Biochemist: A phenylalanine in a target loop lies against the antibody's heavy chain. The target is a Clostridium recombinase family protein, possibly a single domain: MLFDIILVKSIIRFNRNTVDLLETINKLRCLGIEVIFKQENLSSKDRNSDLIMALSASLAQAESESLS

The starting antibody Fv is: VH: EVQLVQSGAEVKEPGSSVKVSCKASGGTFSRHEVSWVRQAPGQGLEWMGVILPIFGKANYAQKFQGRVTITADESTTTVYMELSSLRSDDTALYYCAREEHVPVGSDYYLDYFDPWGQGTLVTVSS VL: AIRMTQSPSSLSASVGDRVTITCRASQSVSNDLNWYQQKPGKAPKVLIYGASYLQSGVPSRFSGSGSGTDFTLTISRLQPEDFATYYCQQDYGSEISFGGGTKVEIK

Here is the predicted structure of the unmutated complex.
């Protein structure tokens, strides 16, 4: 099976919460599509716990940058 | 070669909504981010939001949150932008633009808008 | 959103001049900074991506430099076809933003 890869700047570009992220990741896994999150240096193939942690960190960082 | 072709110019009343289409031809559709960028007469470029069609998800600039909706129809390879509660300062040329990802080294990518649609003039009567 | 301050807002120059345009980000955007050229009635066209990479088909008289917050677009020998408006654009944050633009006019 050929891998199909999508590049996304950041986890938070399209994912606002844990449910949203996991729905997207599961859909893409079922389609055989990998997503690379450039800023987090993570893949949709990584463990869900790592992705959730990265989402939380990235949202916190984005909120801090917006307030500055 | 990918081309983005937008719907024609529109004249709208204040308080109404406009829905602009952006049809992609050539290349792949669902795996590329498409942004909407507007330009008021004599003014600069203003990013409105982005969609990645395969996710079926959009992200919006805070300024437009609540007024803009970006959607994609994979069967017609078309992205739509709908802007509601129009006012005279929404008069602008509205562009769709596709993000290109360029690999730099083994694990690094750079992004830019190429191609752009031809633009759709939306005029909101004062 | 990350604010992009572009200067000057306009300049007058002659064919053959060296033109320098600057862009300053309100916070670091790493190298995620692009430069576009826009001519009247046309969509923008990318010239430089990732701060310093020249797009295919763009003449070598265009160059970009900088990282973090301060970026520069340089046109080493201005040609008649280079009279246009130039925009910087960051793609680092969750939101994309553009500089205010620099109009390069014939002196």
């Amino acid at each position: 099976m050929l891998f199909d890869i999508i590049l996304v700047k950041s986890i938070i570009r399209f994912n606002r919460n844990t449910v949203d992220l996991l729905e997207t990741i599961n859909k893409l896994r079922c389609l055989g599509i990998e997503v690379i999150f450039k800023q987090e240096n993570l893949s949709s193939k990584d463990r869900n716990s790592d992705l959730i942690m990265a989402l939380s960190a990235s949202l916190a960082q984005a909120e801090s940058e917006s307030l500055s | 070669e990918v081309q983005l072709v937008q719907s024609g110019a529109e004249v709208k009343e204040p308080g109404s909504s406009v829905k602009v289409s952006c049809k992609a031809s050539g290349g792949t559709f669902s795996r590329h981010e498409v942004s909407w960028v507007r330009q008021a007469p004599g003014q600069g470029l203003e990013w409105m939001g982005v969609i990645l069609p395969i996710f079926g998800k959009a992200n919006y600039a805070q300024k437009f949150q609540g007024r803009v909706t970006i959607t994609a129809d994979e069967s017609t390879t078309t992205v739509y932008m709908e802007l509601s509660s129009l006012r005279s300062d929404d008069t602008a040329l509205y562009y769709c633009a596709r993000e290109e990802h360029v690999p730099v080294g083994s694990d690094y990518y750079l992004d830019y808008f190429d191609p752009w649609g031809q633009g759709t003039l939306v005029t909101v009567s004062s | 959103a990350i604010r992009m301050t572009q200067s000057p807002s306009s300049l007058s120059a002659s064919v053959g001049d060296r033109v320098t345009i600057t862009c300053r980000a309100s916070q670091s955007v790493s190298n995620d900074l692009n430069w576009y050229q826009q001519k009247p009635g046309k969509a923008p066209k990318v010239l430089i991506y990732g701060a310093s990479y020249l797009q295919s088909g763009v003449p070598s008289r265009f160059s970009g430099s900088g990282s973090g917050t301060d970026f520069t677009l340089t046109i080493s020998r201005l040609q008649p076809e280079d009279f246009a408006t130039y925009y910087c654009q960051q793609d680092y944050g969750s939101e994309i933003s553009f500089g205010g633009g620099t109009k390069v006019e014939i002196k």

Structural biologist: That is Phe14. Target residues go unprefixed, H: and L: mark the heavy and light chains, and numbering is sequential along each. All structures and binding changes here are computed, with none confirmed by measurement.

Biochemist: How does the candidate H:A58N + H:E99D + L:S94K fare?

Structural biologist: It is predicted to impair binding. Position H:58 loses its backbone hydrogen bond to Arg16, the shorter H:Asp99 no longer grazes Arg13, and H:Glu33 loses its Arg13 salt bridge. L:Lys94 keeps serine's contacts with Ile12 and Arg13. No single replacement can be blamed.

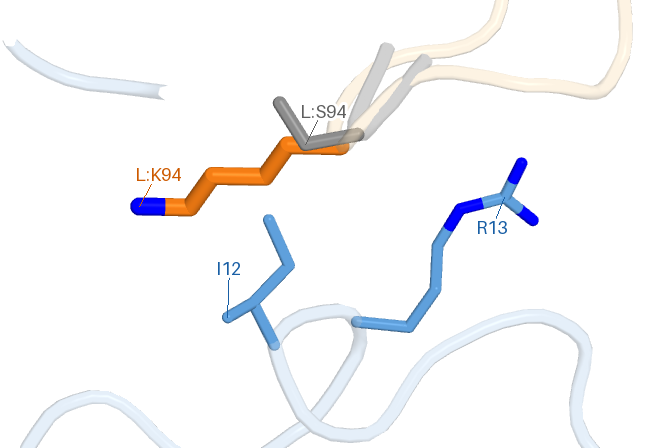
L:S94K beside Ile12 and Arg13, with the old side chain gray, the new one orange and target residues blue. In every panel, a dashed line is a polar contact in that particular model; a bond that most other predictions lack is treated as absent in the text.

Biochemist: What about H:N59F + H:Y109F + L:Y92N?

Structural biologist: It is far less likely to bind, by the model. The original residues hydrogen-bond to Arg13, Lys38 and Gln39, respectively, but the new complex is too uncertain to show what becomes of those bonds.

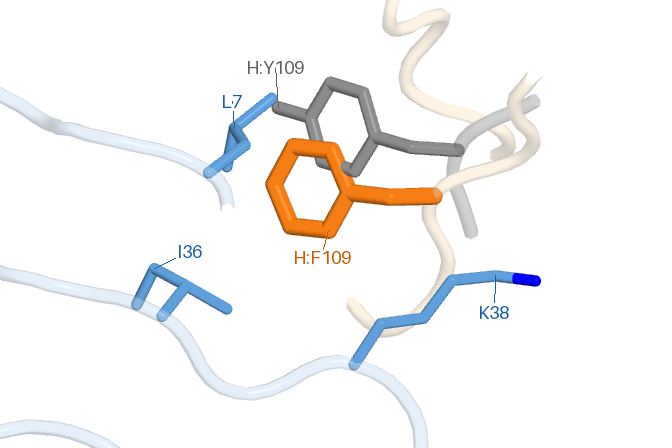
H:Y109F with Leu7, Ile36 and Lys38.

Biochemist: And H:F55L, in CDR-H2?

Structural biologist: This is predicted to improve binding and becomes the running best. Leucine keeps the ring's contacts with Phe14, Thr24 and Leu28, giving up Val35, so a smaller hydrophobic group may fit more comfortably. Meanwhile, Lys38 trades contact with H:Tyr108 for a salt bridge to H:Asp111.

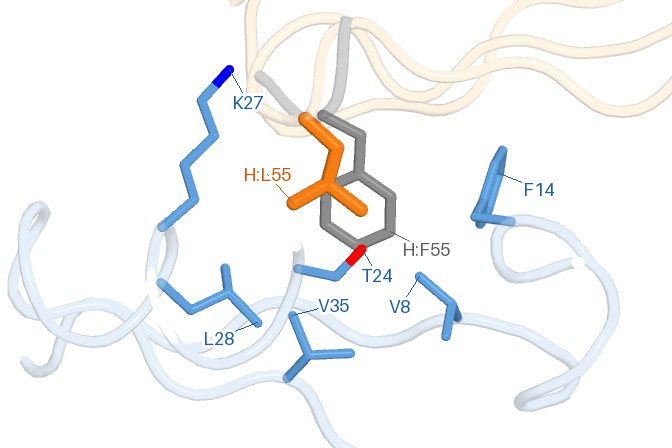
H:F55L among Phe14, Thr24, Leu28 and Val35.

Biochemist: What does H:R31K do in CDR-H1?

Structural biologist: Predicted affinity is essentially unchanged, so arginine stays. Both long, positive side chains pair with Asp4 and rest against Ile6.

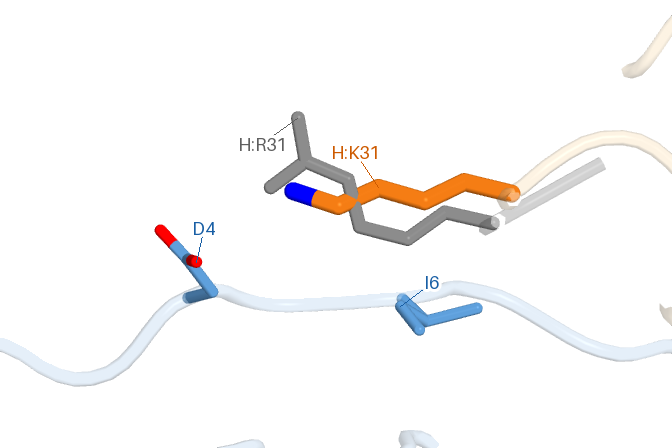
H:R31K near Asp4 and Ile6.

Biochemist: And L:S94D, in CDR-L3?

Structural biologist: It is expected to reduce affinity sharply. Aspartate keeps the Ile12 contact and gains a salt bridge to Arg16, but loses the hydrogen bonds serine makes to Glu65 in the running best. Repulsion from that glutamate plausibly outweighs the gain.

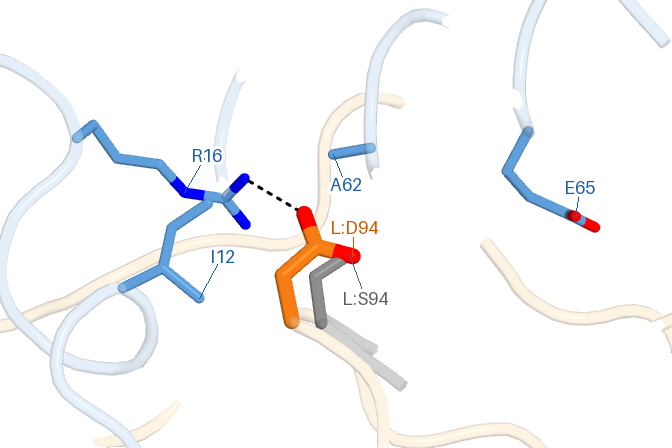
L:S94D with Ile12, Arg16 and Glu65.

Biochemist: How about H:H101E, in CDR-H3?

Structural biologist: That is predicted to stabilize the complex, and it is carried forward. Histidine only brushes Leu7 and Lys38 in the running best, whereas glutamate forms a salt bridge with Lys38. Complementing that positive charge is the likely benefit.

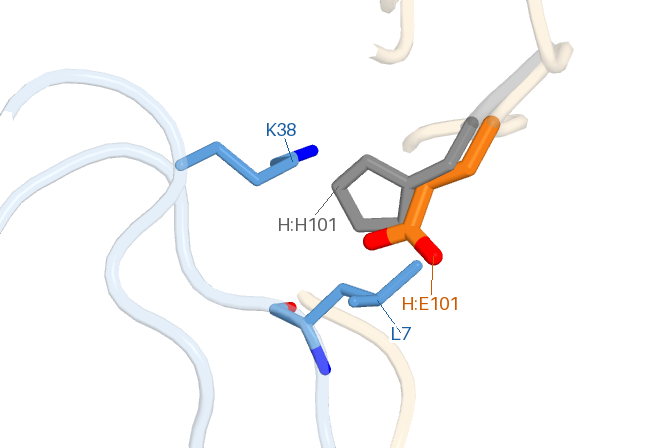
H:H101E beside Leu7 and Lys38.

Biochemist: What happens with H:I54S, in CDR-H2?

Structural biologist: The model makes binding much less likely. Isoleucine nestles against Ile6 and Ile33, while small, polar serine holds no lasting contact. H:Arg31 also leaves Ile6, H:Glu33 leaves Phe14 and H:Val50 leaves Arg13, suggesting that this hydrophobic anchor steadies its surroundings.

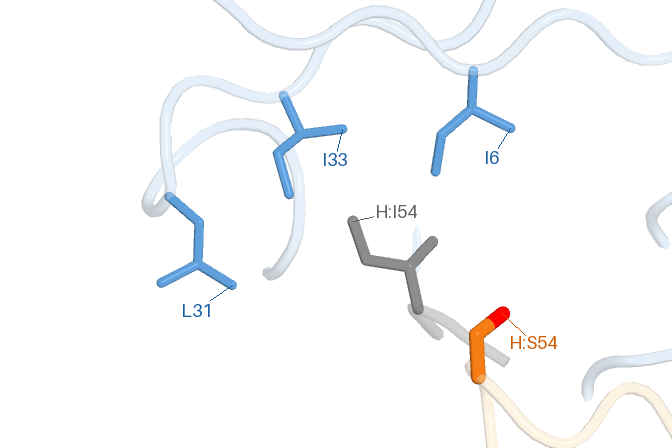
H:I54S with Ile6, Leu31 and Ile33.

Biochemist: And H:Y109V, in CDR-H3?

Structural biologist: Affinity is expected to fall. Valine still touches Leu7 and Lys38, but the H:Glu101 salt bridge to Lys38 disappears, as does H:Val50's contact with Phe14, despite new contacts elsewhere. Tyrosine's bulk may help position Lys38.

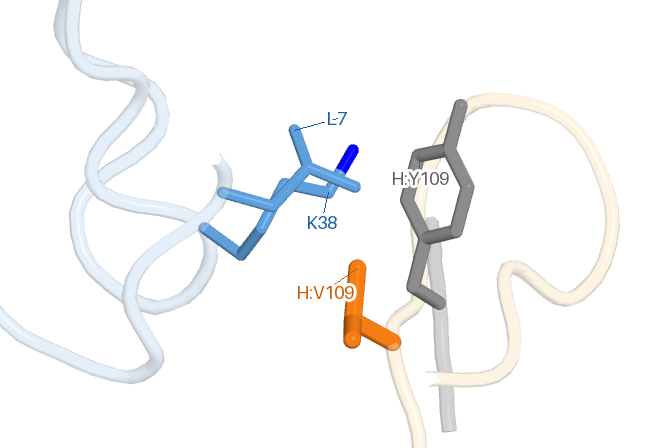
H:Y109V next to Leu7 and Lys38.

Biochemist: What of H:I51P, in CDR-H2?

Structural biologist: It is predicted to destabilize the complex severely. Isoleucine only skims Phe14, and proline makes no stable contact. H:Glu33 and H:Val50 both lose Phe14, although H:Leu55 gains it. Proline, rigid and lacking a backbone NH, probably distorts the structure supporting them.

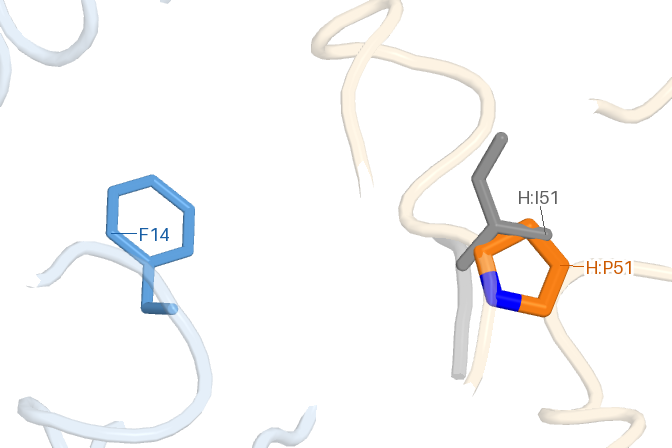
H:I51P near Phe14.

Biochemist: How does H:Y108E + H:D114G + L:Y92N compare?

Structural biologist: It is expected to enhance affinity, and all three enter the running best. Neither CDR-H3 position touches the target consistently, before or after. L:Asn92 keeps the backbone hydrogen bond to Gln39 without tyrosine's side-chain packing. H:Lys57 gains hydrogen bonds to Thr24 and the Asp20 backbone, while a few contacts elsewhere lapse. These shifts don't clearly explain the gain, and the credit belongs to the set.

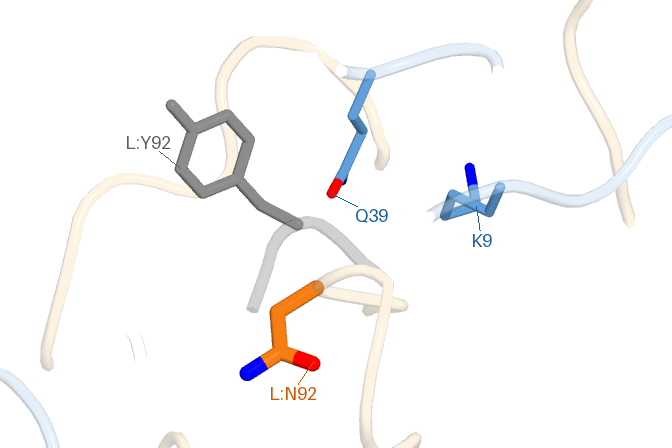
L:Y92N with Lys9 and Gln39.

Biochemist: And L:G93L, in CDR-L3?

Structural biologist: This candidate is less likely to bind, by the model. Leucine reaches Gln61, but the backbone hydrogen bond switches from Arg13 to Ser10, and L:Asn92 loses Gln39. Glycine's compactness or flexibility seems to seat the loop better.

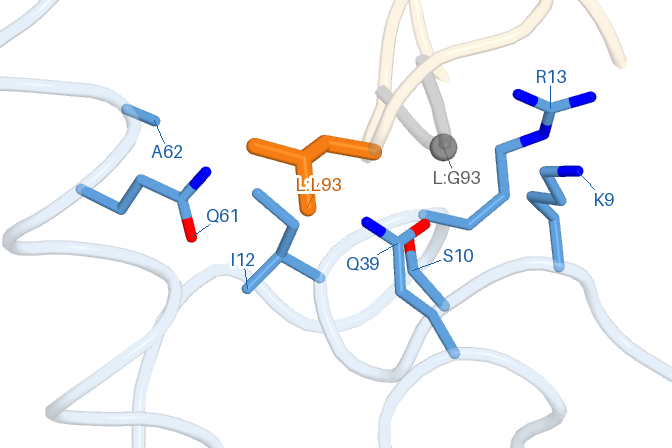
L:G93L among Ser10, Arg13, Gln39 and Gln61.

Biochemist: What does H:I51R give?

Structural biologist: A predicted impairment of binding. Arginine swaps a faint Phe14 contact for a faint one with Asn17, and L:Gly93's backbone bond moves from Arg13 to Ser10. As with proline, the harm looks indirect, suggesting that isoleucine supports the antibody's own shape.

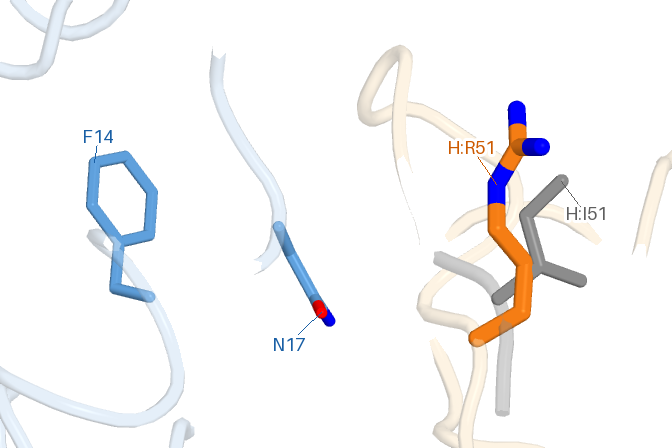
H:I51R with Phe14 and Asn17.

Biochemist: How about H:E33Q + H:A58K + L:N92Y?

Structural biologist: A steep drop in affinity is expected. In CDR-H1, neutral H:Gln33 keeps Phe14 but exchanges the Arg13 salt bridge for a hydrogen bond to Leu7's backbone. H:Lys58 brings positive charge near Arg13 and Arg16, and L:Tyr92 again lies against Gln39. A poorer charge match is plausible, though no replacement is isolated.

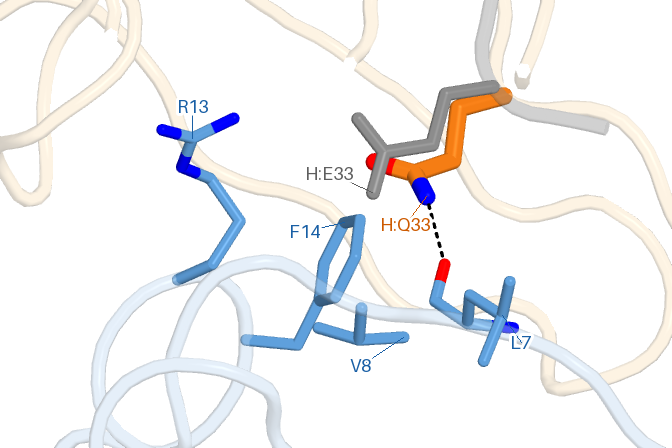
H:E33Q with Leu7, Arg13 and Phe14.

Biochemist: And H:L55W?

Structural biologist: It is predicted to destabilize the complex. Tryptophan retains leucine's partners and adds Ile25, Val35 and Phe37, yet H:Ile54 loses Leu31. Leucine outperforms both aromatics here, so fit apparently matters more than reach.

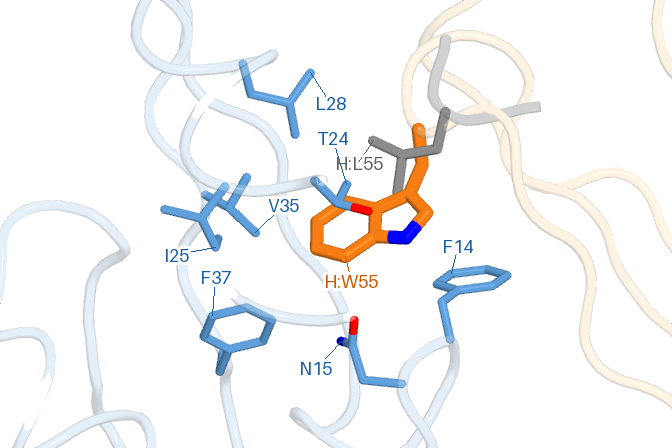
H:L55W among Phe14, Thr24, Ile25, Leu28, Val35 and Phe37.

Biochemist: What about L:D91E, in CDR-L3?

Structural biologist: Binding is predicted to be greatly impaired. Aspartate lies against Lys9 and forms a salt bridge with Arg13, whereas glutamate merely grazes them. L:Gly93 and L:Ser94 lose their backbone bonds to Arg13 as the light chain gains contacts with Glu65. The charge is identical, so the extra methylene probably displaces the loop.

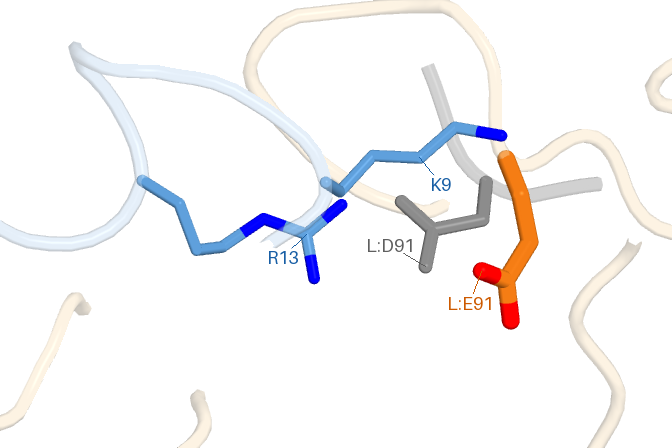
L:D91E beside Lys9 and Arg13.

Biochemist: Which design comes out best overall?

Structural biologist: The one carrying H:F55L + H:H101E + H:Y108E + H:D114G + L:Y92N. It has a confidently modelled interface and is far more likely to bind than the start, by the model: VH: EVQLVQSGAEVKEPGSSVKVSCKASGGTFSRHEVSWVRQAPGQGLEWMGVILPILGKANYAQKFQGRVTITADESTTTVYMELSSLRSDDTALYYCAREEEVPVGSDEYLDYFGPWGQGTLVTVSS VL: AIRMTQSPSSLSASVGDRVTITCRASQSVSNDLNWYQQKPGKAPKVLIYGASYLQSGVPSRFSGSGSGTDFTLTISRLQPEDFATYYCQQDNGSEISFGGGTKVEIK

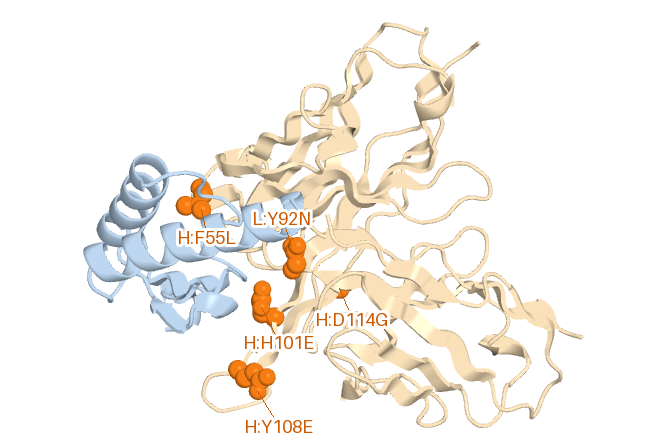
The final complex, with the target pale blue, the binder pale orange and side chains that differ from the start as orange spheres.

Biochemist: So what does this target want from a binder?

Structural biologist: The predictions favor acids facing its basic residues: H:Glu33, H:Glu99 and L:Asp91 at Arg13, L:Asp32 and H:Asp111 at Lys9, and H:Glu101 and H:Asp111 at Lys38. They favor aliphatic side chains on its hydrophobic surface, with H:Val50, H:Leu52 and H:Leu55 around Phe14 and H:Ile54 against Ile6 and Leu31. H:Tyr109 covers Leu7, H:Ile51 appears to provide support, and small L:Gly93 and L:Ser94 bond to Arg13 through their backbones. Either arginine or lysine serves at H:31.

They disfavor aromatics at H:55, shrinking H:54 or H:109, proline or arginine at H:51, a longer acid at L:91, bulk at L:93, and negative charge at L:94, near Glu65.